Designing a minibinder against a DUF192 domain-containing protein, one swap at a time

The patch of target this binder covers is a mixed one: exposed aromatic rings, prolines and glycine in the loops, threonines along a strand edge, and a scattering of charged side chains. It belongs to a DUF192 domain-containing protein from Verrucomicrobiota, and the sequence below may be only one domain of it. The binder is a 94-residue minibinder. Structures and outcomes alike are a prediction model's view, not laboratory measurements.

Target sequence: MAVIGVLNMTNAMRFSVWICALFSAGALWAQTAAQPTLPTVKLTINGKALTAEVADDNTERATGLMFREKLAEDSGMLFVMPQVDEATFWMRNTLIPLSVAYIDPTGTILEIHEMKPRDETPIRSKFPYVAYALEMDKGWFEKKGILPGDRIIGLPAAPR

Starting binder sequence: DEDEYDISEEELEEFADKYKSASEEEKKKFYMRIANKAKKEAKKQGIEVDPKTIKIEIAKTKDGVFVNIKFKDKDGKRYLGIFAKGRMDINPLD

Here is the predicted structure of the unmutated complex.
């Protein structure tokens, strides 16, 4: 799992790190097991299909893929950000290696990062345009030939 | 600075709202303004845009309108520009 930061105040690092701390001020109890399977969406990138669980509230985003021991083939988690802003992810309590794509409101992949299990080093987006994040097994994007600039089709909560 | 009122957020919102009903000439004019703004910003960063490669997509969200501008420089290097919230940011993709 990665902790998601949302900046609506100009202090993205403090906000993203402290979203986890603010929600878990003495409440780390809620993050002791994997969350139940969330509703899924079908996505396509360059004709490559995937199925993603959709995390779109604060608890679902904060838990993410924590404690999951595997992902099914071509499966991952799509994080729907509450605002279009800077995003920050980390791998606290996350047992499997993942890649995260940061995605703008048009569905365009801005950045792809590889993340190591349990690595709490924050991975901040370069610019404040992240509307979605997609976590897949580490290397999935590279294996499919997917690069920054590619567009994701099928995203929920279409921009207006 | 000199780019801040080439396209206001108000104009961008208006264009996004009436896109389906806009004539091809109106669309072309507005896309050209976006392309010119991207070229000016790229030039400030030492990037020579190949104008034939410019592709523009527009997304309207509850947080505003976001413009995605994909292009290449003269050497074929790929870039992504995002125009939103009064800012044009350009990122290399290669």

In the starting model, four binder strands and their adjoining loops met the target. Binder Glu57 formed a salt bridge with target Arg151. Binder Phe66 and Ile82 lay against target Tyr129, and Asp89 hydrogen-bonded to that same tyrosine. Binder Asn68 reached target Asp104 and Thr108, while Leu93 covered Pro148 and Gly149. Each variant below was built on the template, meaning the best design so far, and replaced it only if predicted to be better.

1. According to the prediction, the K60D, L93Q variant bound the target worse than the template. Position 60, on strand 1, had no steady target contact. Leu93, in the loop after strand 4, had rested on target Pro148 and Gly149. The model found no reliable placement for either new side chain. Swapping greasy leucine for polar glutamine probably suited that surface poorly, but K60D also reversed a charge, and the two swaps were not separated. The template stayed as it was.

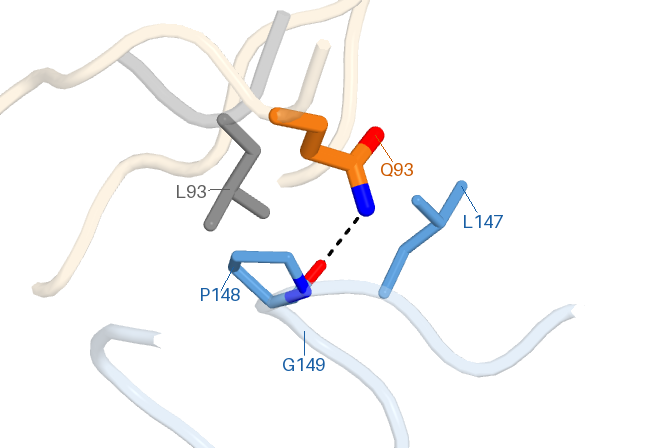
Close-up of L93Q, with the old side chain in gray, the new one in orange and target residues Leu147, Pro148 and Gly149 in blue. Each close-up shows one of several predicted models, with close polar atoms joined by dashes; the text goes by what most predictions agree on, which may be fewer bonds.

2. Summary for D63N: a predicted setback, and a large one. Asp63 sits in the loop between strands 1 and 2, where its side chain hydrogen-bonded to the backbone of target Val84. The model gave no dependable pose for Asn63. Asparagine is close to aspartate in size but carries no charge, so the lost negative charge is a likely reason. Asp63 was kept.

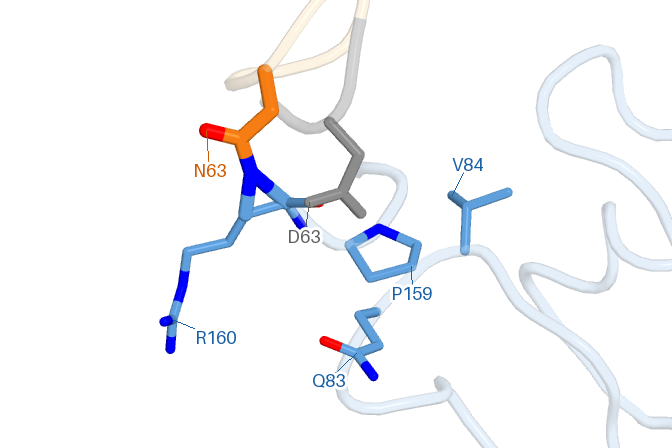
Close-up of D63N beside target residues Gln83, Val84, Pro159 and Arg160.

3. For the swap K70H, the predicted standing against the template was better. Lys70, on strand 2, had hydrogen-bonded to the backbone of target Gly149. His70 only grazed Thr108 and Gly149. Elsewhere, binder Asn68 gained a hydrogen bond to target Thr106, and Arg87 gained one to Tyr129. Those gains may have outweighed the lost one, though the contacts at position 70 itself do not explain the result. His70 joined the template.

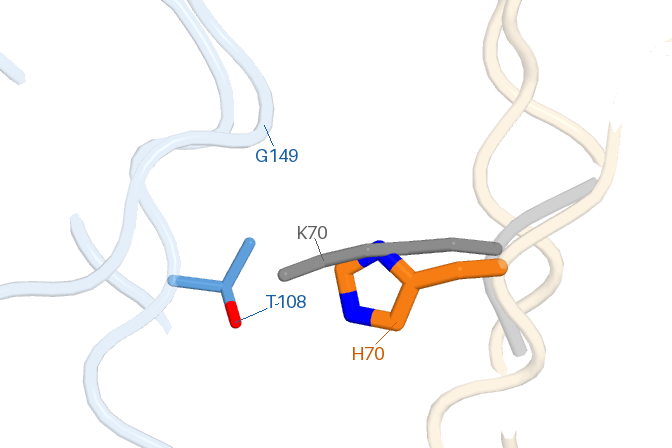
Close-up of K70H beside target residues Thr108 and Gly149.

4. According to the prediction, the D89F variant bound the target far worse than the template. Asp89, on strand 4, touched target Phe127 and Tyr129 and hydrogen-bonded to the tyrosine. Phenylalanine's side chain cannot make that hydrogen bond, although its ring could in principle suit an aromatic surface. The model offered no trustworthy pose, so the contacts cannot settle the cause. Asp89 stayed.

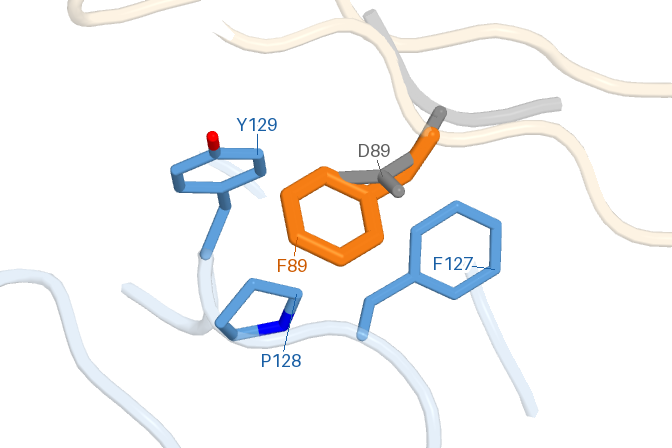
Close-up of D89F beside target residues Phe127, Pro128 and Tyr129.

5. Summary for P92E: a neutral change, as predicted. Pro92, near the end of strand 4, made only fleeting contact with target Lys126, and Glu92 made no steady contact at all. Opposite charges might have been expected to attract here, but no such pairing appeared. With so little contact before or after, a small effect is unsurprising. The template kept Pro92.

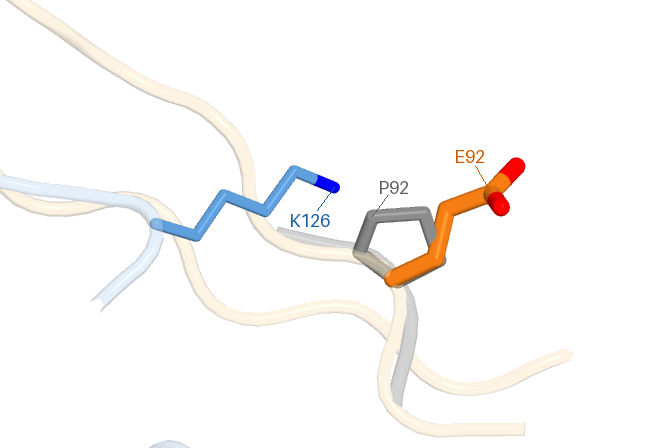
Close-up of P92E beside target residue Lys126.

6. For the paired swaps D89F and P92E, the predicted standing against the template was far worse. This time there was a pose to read, and it had shifted. Phe89 lay against target Phe127 and Pro128 but lost Tyr129, and binder Leu80 and Ile82 both reached Phe127. Meanwhile, Lys62 and Lys85 lost hydrogen bonds to the backbones of Pro82 and Val84. The added aromatic contact probably did not repay those polar losses. P92E alone had been neutral, which points toward D89F without proving it. Neither swap was carried forward.

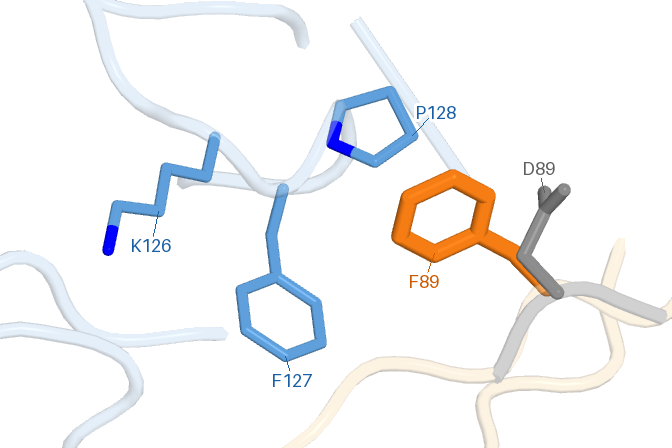
Close-up of D89F, with the old binder laid onto the new pose, beside target residues Lys126, Phe127 and Pro128.

7. According to the prediction, the A59V, D89Y variant bound the target far worse than the template. Ala59, on strand 1, had touched target Pro105 and Thr106, while Asp89 held its contacts with Phe127 and Tyr129. Neither Val59 nor Tyr89 received a dependable pose. Tyrosine offers both a ring and a hydroxyl, yet the pair still failed in the model. The contacts do not explain why, and the swaps cannot be judged separately. Both original residues stayed.

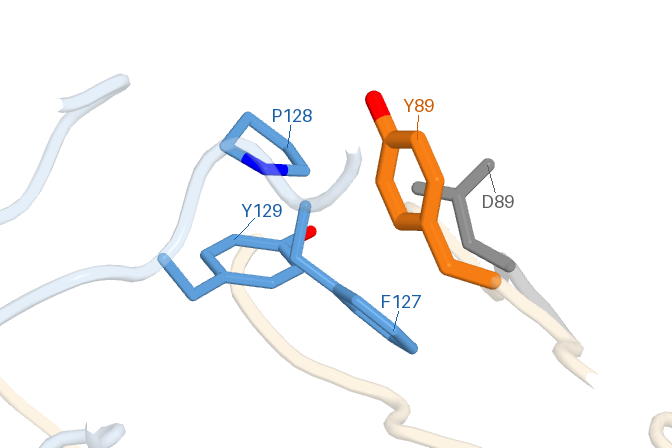
Close-up of D89Y beside target residues Phe127, Pro128 and Tyr129.

8. Summary for N68H with D89F: a predicted improvement. On strand 2, His68 kept the hydrogen bond to target Asp104 and lay against Thr106 and Thr108, though Asn68's hydrogen bonds to those threonines were gone. On strand 4, Phe89 now covered Phe127, Pro128 and Tyr129 together. The pose shifted, and binder Leu80 also reached Phe127. Broader nonpolar contact is a plausible reason. D89F had done badly without N68H, so its value seems to depend on context, but N68H was not tested alone. Both swaps entered the template.

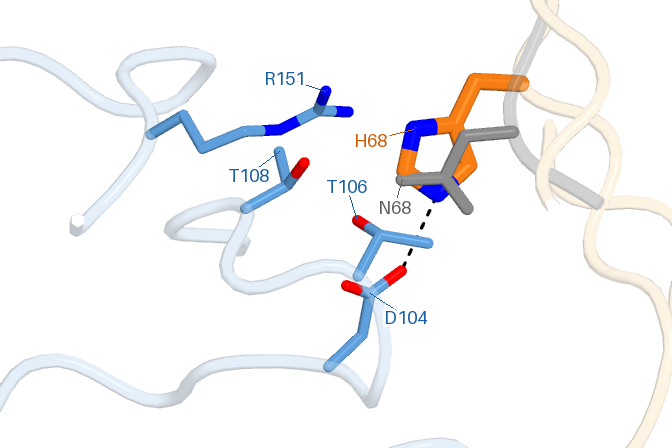
Close-up of N68H beside target residues Asp104, Thr106, Thr108 and Arg151.

9. For the swap H68K, the predicted standing against the template was far worse. Lys68 still lay against target Thr106 and Thr108 and hydrogen-bonded to Thr106, but the bond to Asp104 disappeared. The pose shifted, costing binder Thr61, Asp63 and Leu80 some of their contacts. Lysine's positive charge might have suited Asp104, so charge alone was evidently not enough. Its longer, more flexible chain may have fitted less well than the histidine ring. His68 remained.

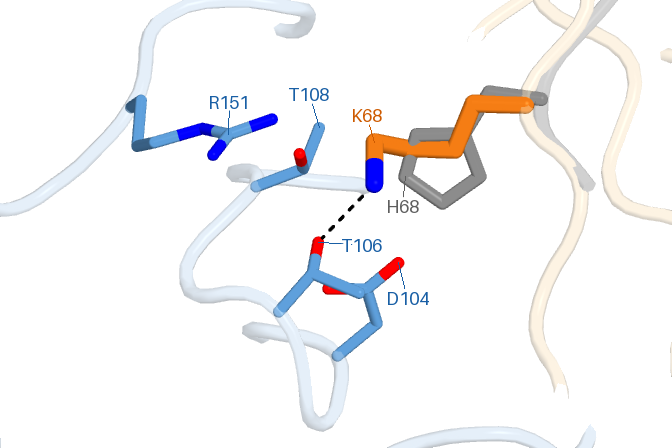
Close-up of H68K beside target residues Asp104, Thr106, Thr108 and Arg151.

10. According to the prediction, the N91G variant bound the target better than the template. Asn91, on strand 4, had touched target Phe127, and Gly91 made only a glancing contact there. The pose moved: binder Phe89 added Lys126 to its contacts and Leu93 regained Gly149, while Ala84 lost Tyr129 and Ile82 lost Leu110. Glycine has no side chain, so it may have given its neighbors room to settle closer. Gly91 joined the template.

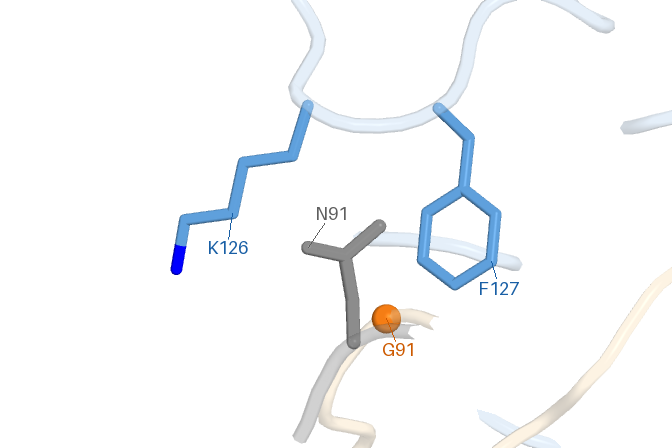
Close-up of N91G beside target residues Lys126 and Phe127.

11. Summary for F89D: a predicted setback. The swap restored the starting residue on strand 4, now alongside His68, His70 and Gly91. Asp89 recovered its hydrogen bond to target Tyr129 and still touched Phe127 and Pro128, but it lost Lys126, and binder Leu80 lost Phe127. The small charged side chain probably gave up more nonpolar contact than the hydrogen bond returned. Phe89 stayed.

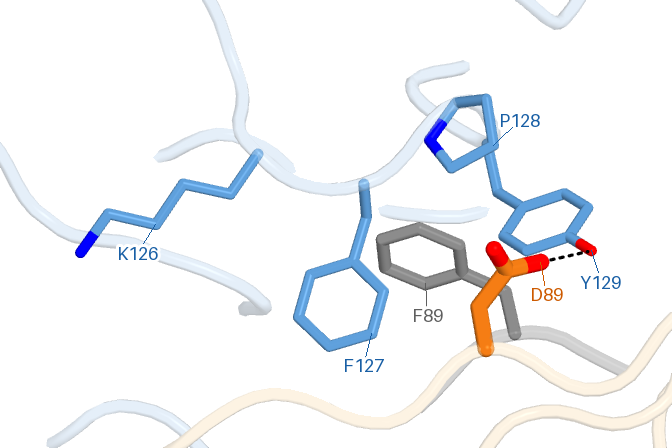
Close-up of F89D beside target residues Lys126, Phe127, Pro128 and Tyr129.

12. For the swap H70K, the predicted standing against the template was about the same. His70, on strand 2, had no steady target contact at this stage. Lys70 regained the hydrogen bond to the backbone of Gly149, but binder Ala59 lost Thr106 and Lys62 lost Ala157. The gain and the losses may simply have balanced. The template kept His70.

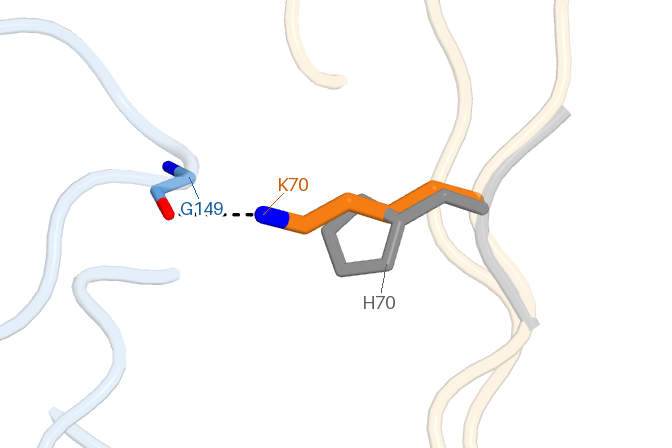
Close-up of H70K beside target residue Gly149.

13. According to the prediction, the D63I, I82L variant bound the target far worse than the template. In the loop, Ile63 lay against target Val84 and Arg160. On strand 3, Leu82 kept Ile82's contacts with Phe127 and Tyr129. Binder Lys62 ended up near Arg160, like charge facing like charge. Removing Asp63's negative charge probably left that repulsion unrelieved, although the swaps were not tested apart. Neither was adopted.

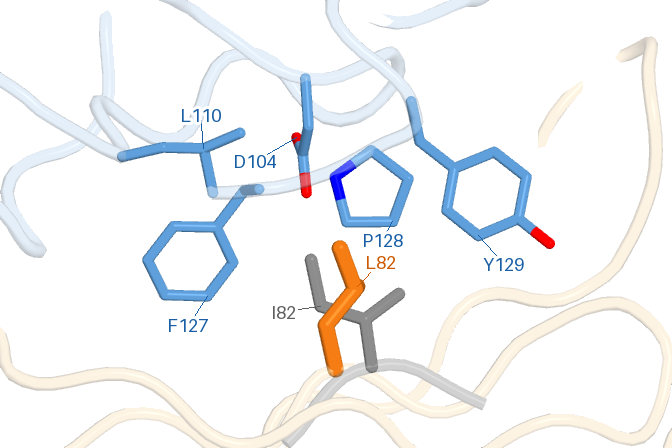
Close-up of I82L beside target residues Asp104, Leu110, Phe127, Pro128 and Tyr129.

14. Summary for T61W: a predicted setback. Thr61, in the loop after strand 1, had fitted against target Pro105 and Thr106. Trp61 kept Pro105 but exchanged Thr106 for Ala158, while neighboring Lys62 and Asp63 lost contacts with Ala157 and Val84. The much larger side chain probably crowded this stretch of loop. Thr61 stayed.

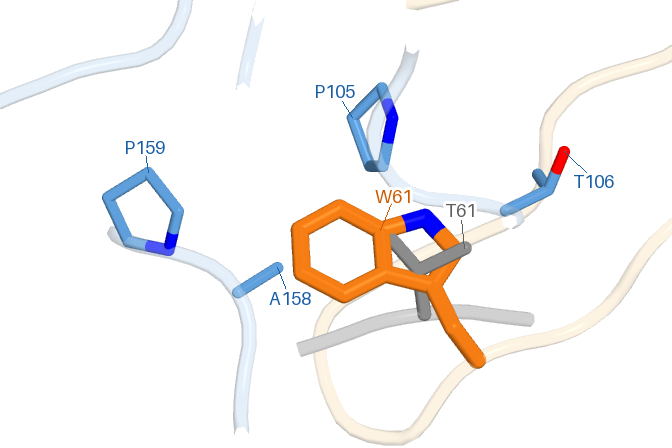
Close-up of T61W beside target residues Pro105, Thr106, Ala158 and Pro159.

15. For the swap I82Y, the predicted standing against the template was far worse. Ile82, on strand 3, had lain against target Phe127 and Tyr129. Tyr82 kept Tyr129 but left Phe127 for Asp104. The pose shifted, and binder Ala59 and Thr61 lost their contacts with Thr106. A bulkier, partly polar side chain was probably a poor fit between its neighbors. Ile82 stayed.

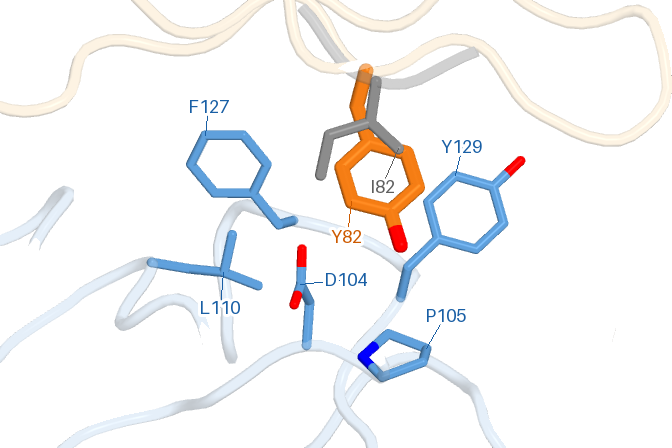
Close-up of I82Y beside target residues Asp104, Pro105, Leu110, Phe127 and Tyr129.

16. According to the prediction, the A59M, K62D variant bound the target better than the template. On strand 1, Met59 kept the contact with target Thr106. In the loop, Lys62 had touched Ala157 and Ala158, whereas Asp62 only brushed Ala157. Nearby, binder Asp63 gained a salt bridge with Arg160. Replacing a positive charge with a negative one near that arginine is a plausible reason, but the two swaps came together and cannot be credited separately. Both entered the template.

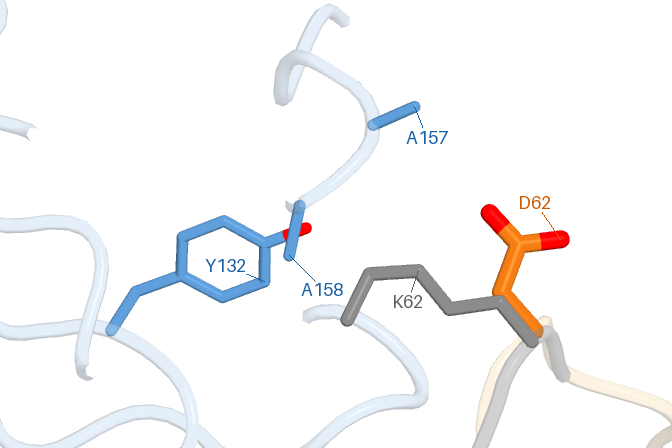
Close-up of K62D beside target residues Tyr132, Ala157 and Ala158.

That last variant was the overall best, predicted to bind far better than the starting design. It carries A59M, K62D, N68H, K70H, D89F and N91G.

Final binder sequence: DEDEYDISEEELEEFADKYKSASEEEKKKFYMRIANKAKKEAKKQGIEVDPKTIKIEIMKTDDGVFVHIHFKDKDGKRYLGIFAKGRMFIGPLD

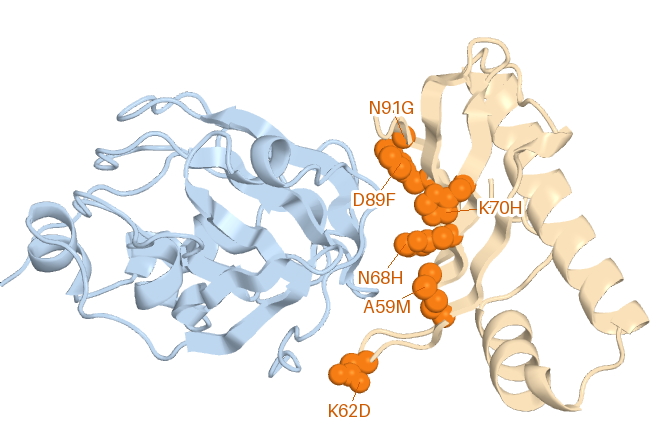
The whole final complex, with the target in pale blue, the binder in pale orange and the side chains that differ from the start shown as orange spheres.

What does this target want from a binder? The predictions favor a nonpolar center over target Phe127 and Tyr129. Ile82 served there, and tyrosine in its place did much worse; leucine was tried only alongside D63I. Phe89 worked beside His68 but not on the earlier template, so the aromatic ring at 89 should be judged with its surroundings. Phe66 also touches Tyr129 in the final model, but was never varied.

Around that center, the predictions favor matched polarity. Histidine at 68, facing Asp104 and the threonines, was far better than lysine. Aspartate at 63 looks valuable near Val84 and Arg160: asparagine failed alone, and isoleucine failed in a pair. Negative charge at 62 may help too, though it arrived with Met59. Glu57 still pairs with Arg151, an untested but sensible match.

At the edges, compact or nonpolar residues look safer. Threonine at 61 was preferred to tryptophan, and glycine at 91 to asparagine. Leucine at 93 suits Pro148 and Gly149, though the case against glutamine there is clouded by its partner swap. Position 70 accepted histidine or lysine about equally in the later template, and position 92 tolerated glutamate in the one template where it was tried alone. The main things to avoid are extra bulk at 61 or 82, loss of the negative charge at 63, and added positive charge near Arg160.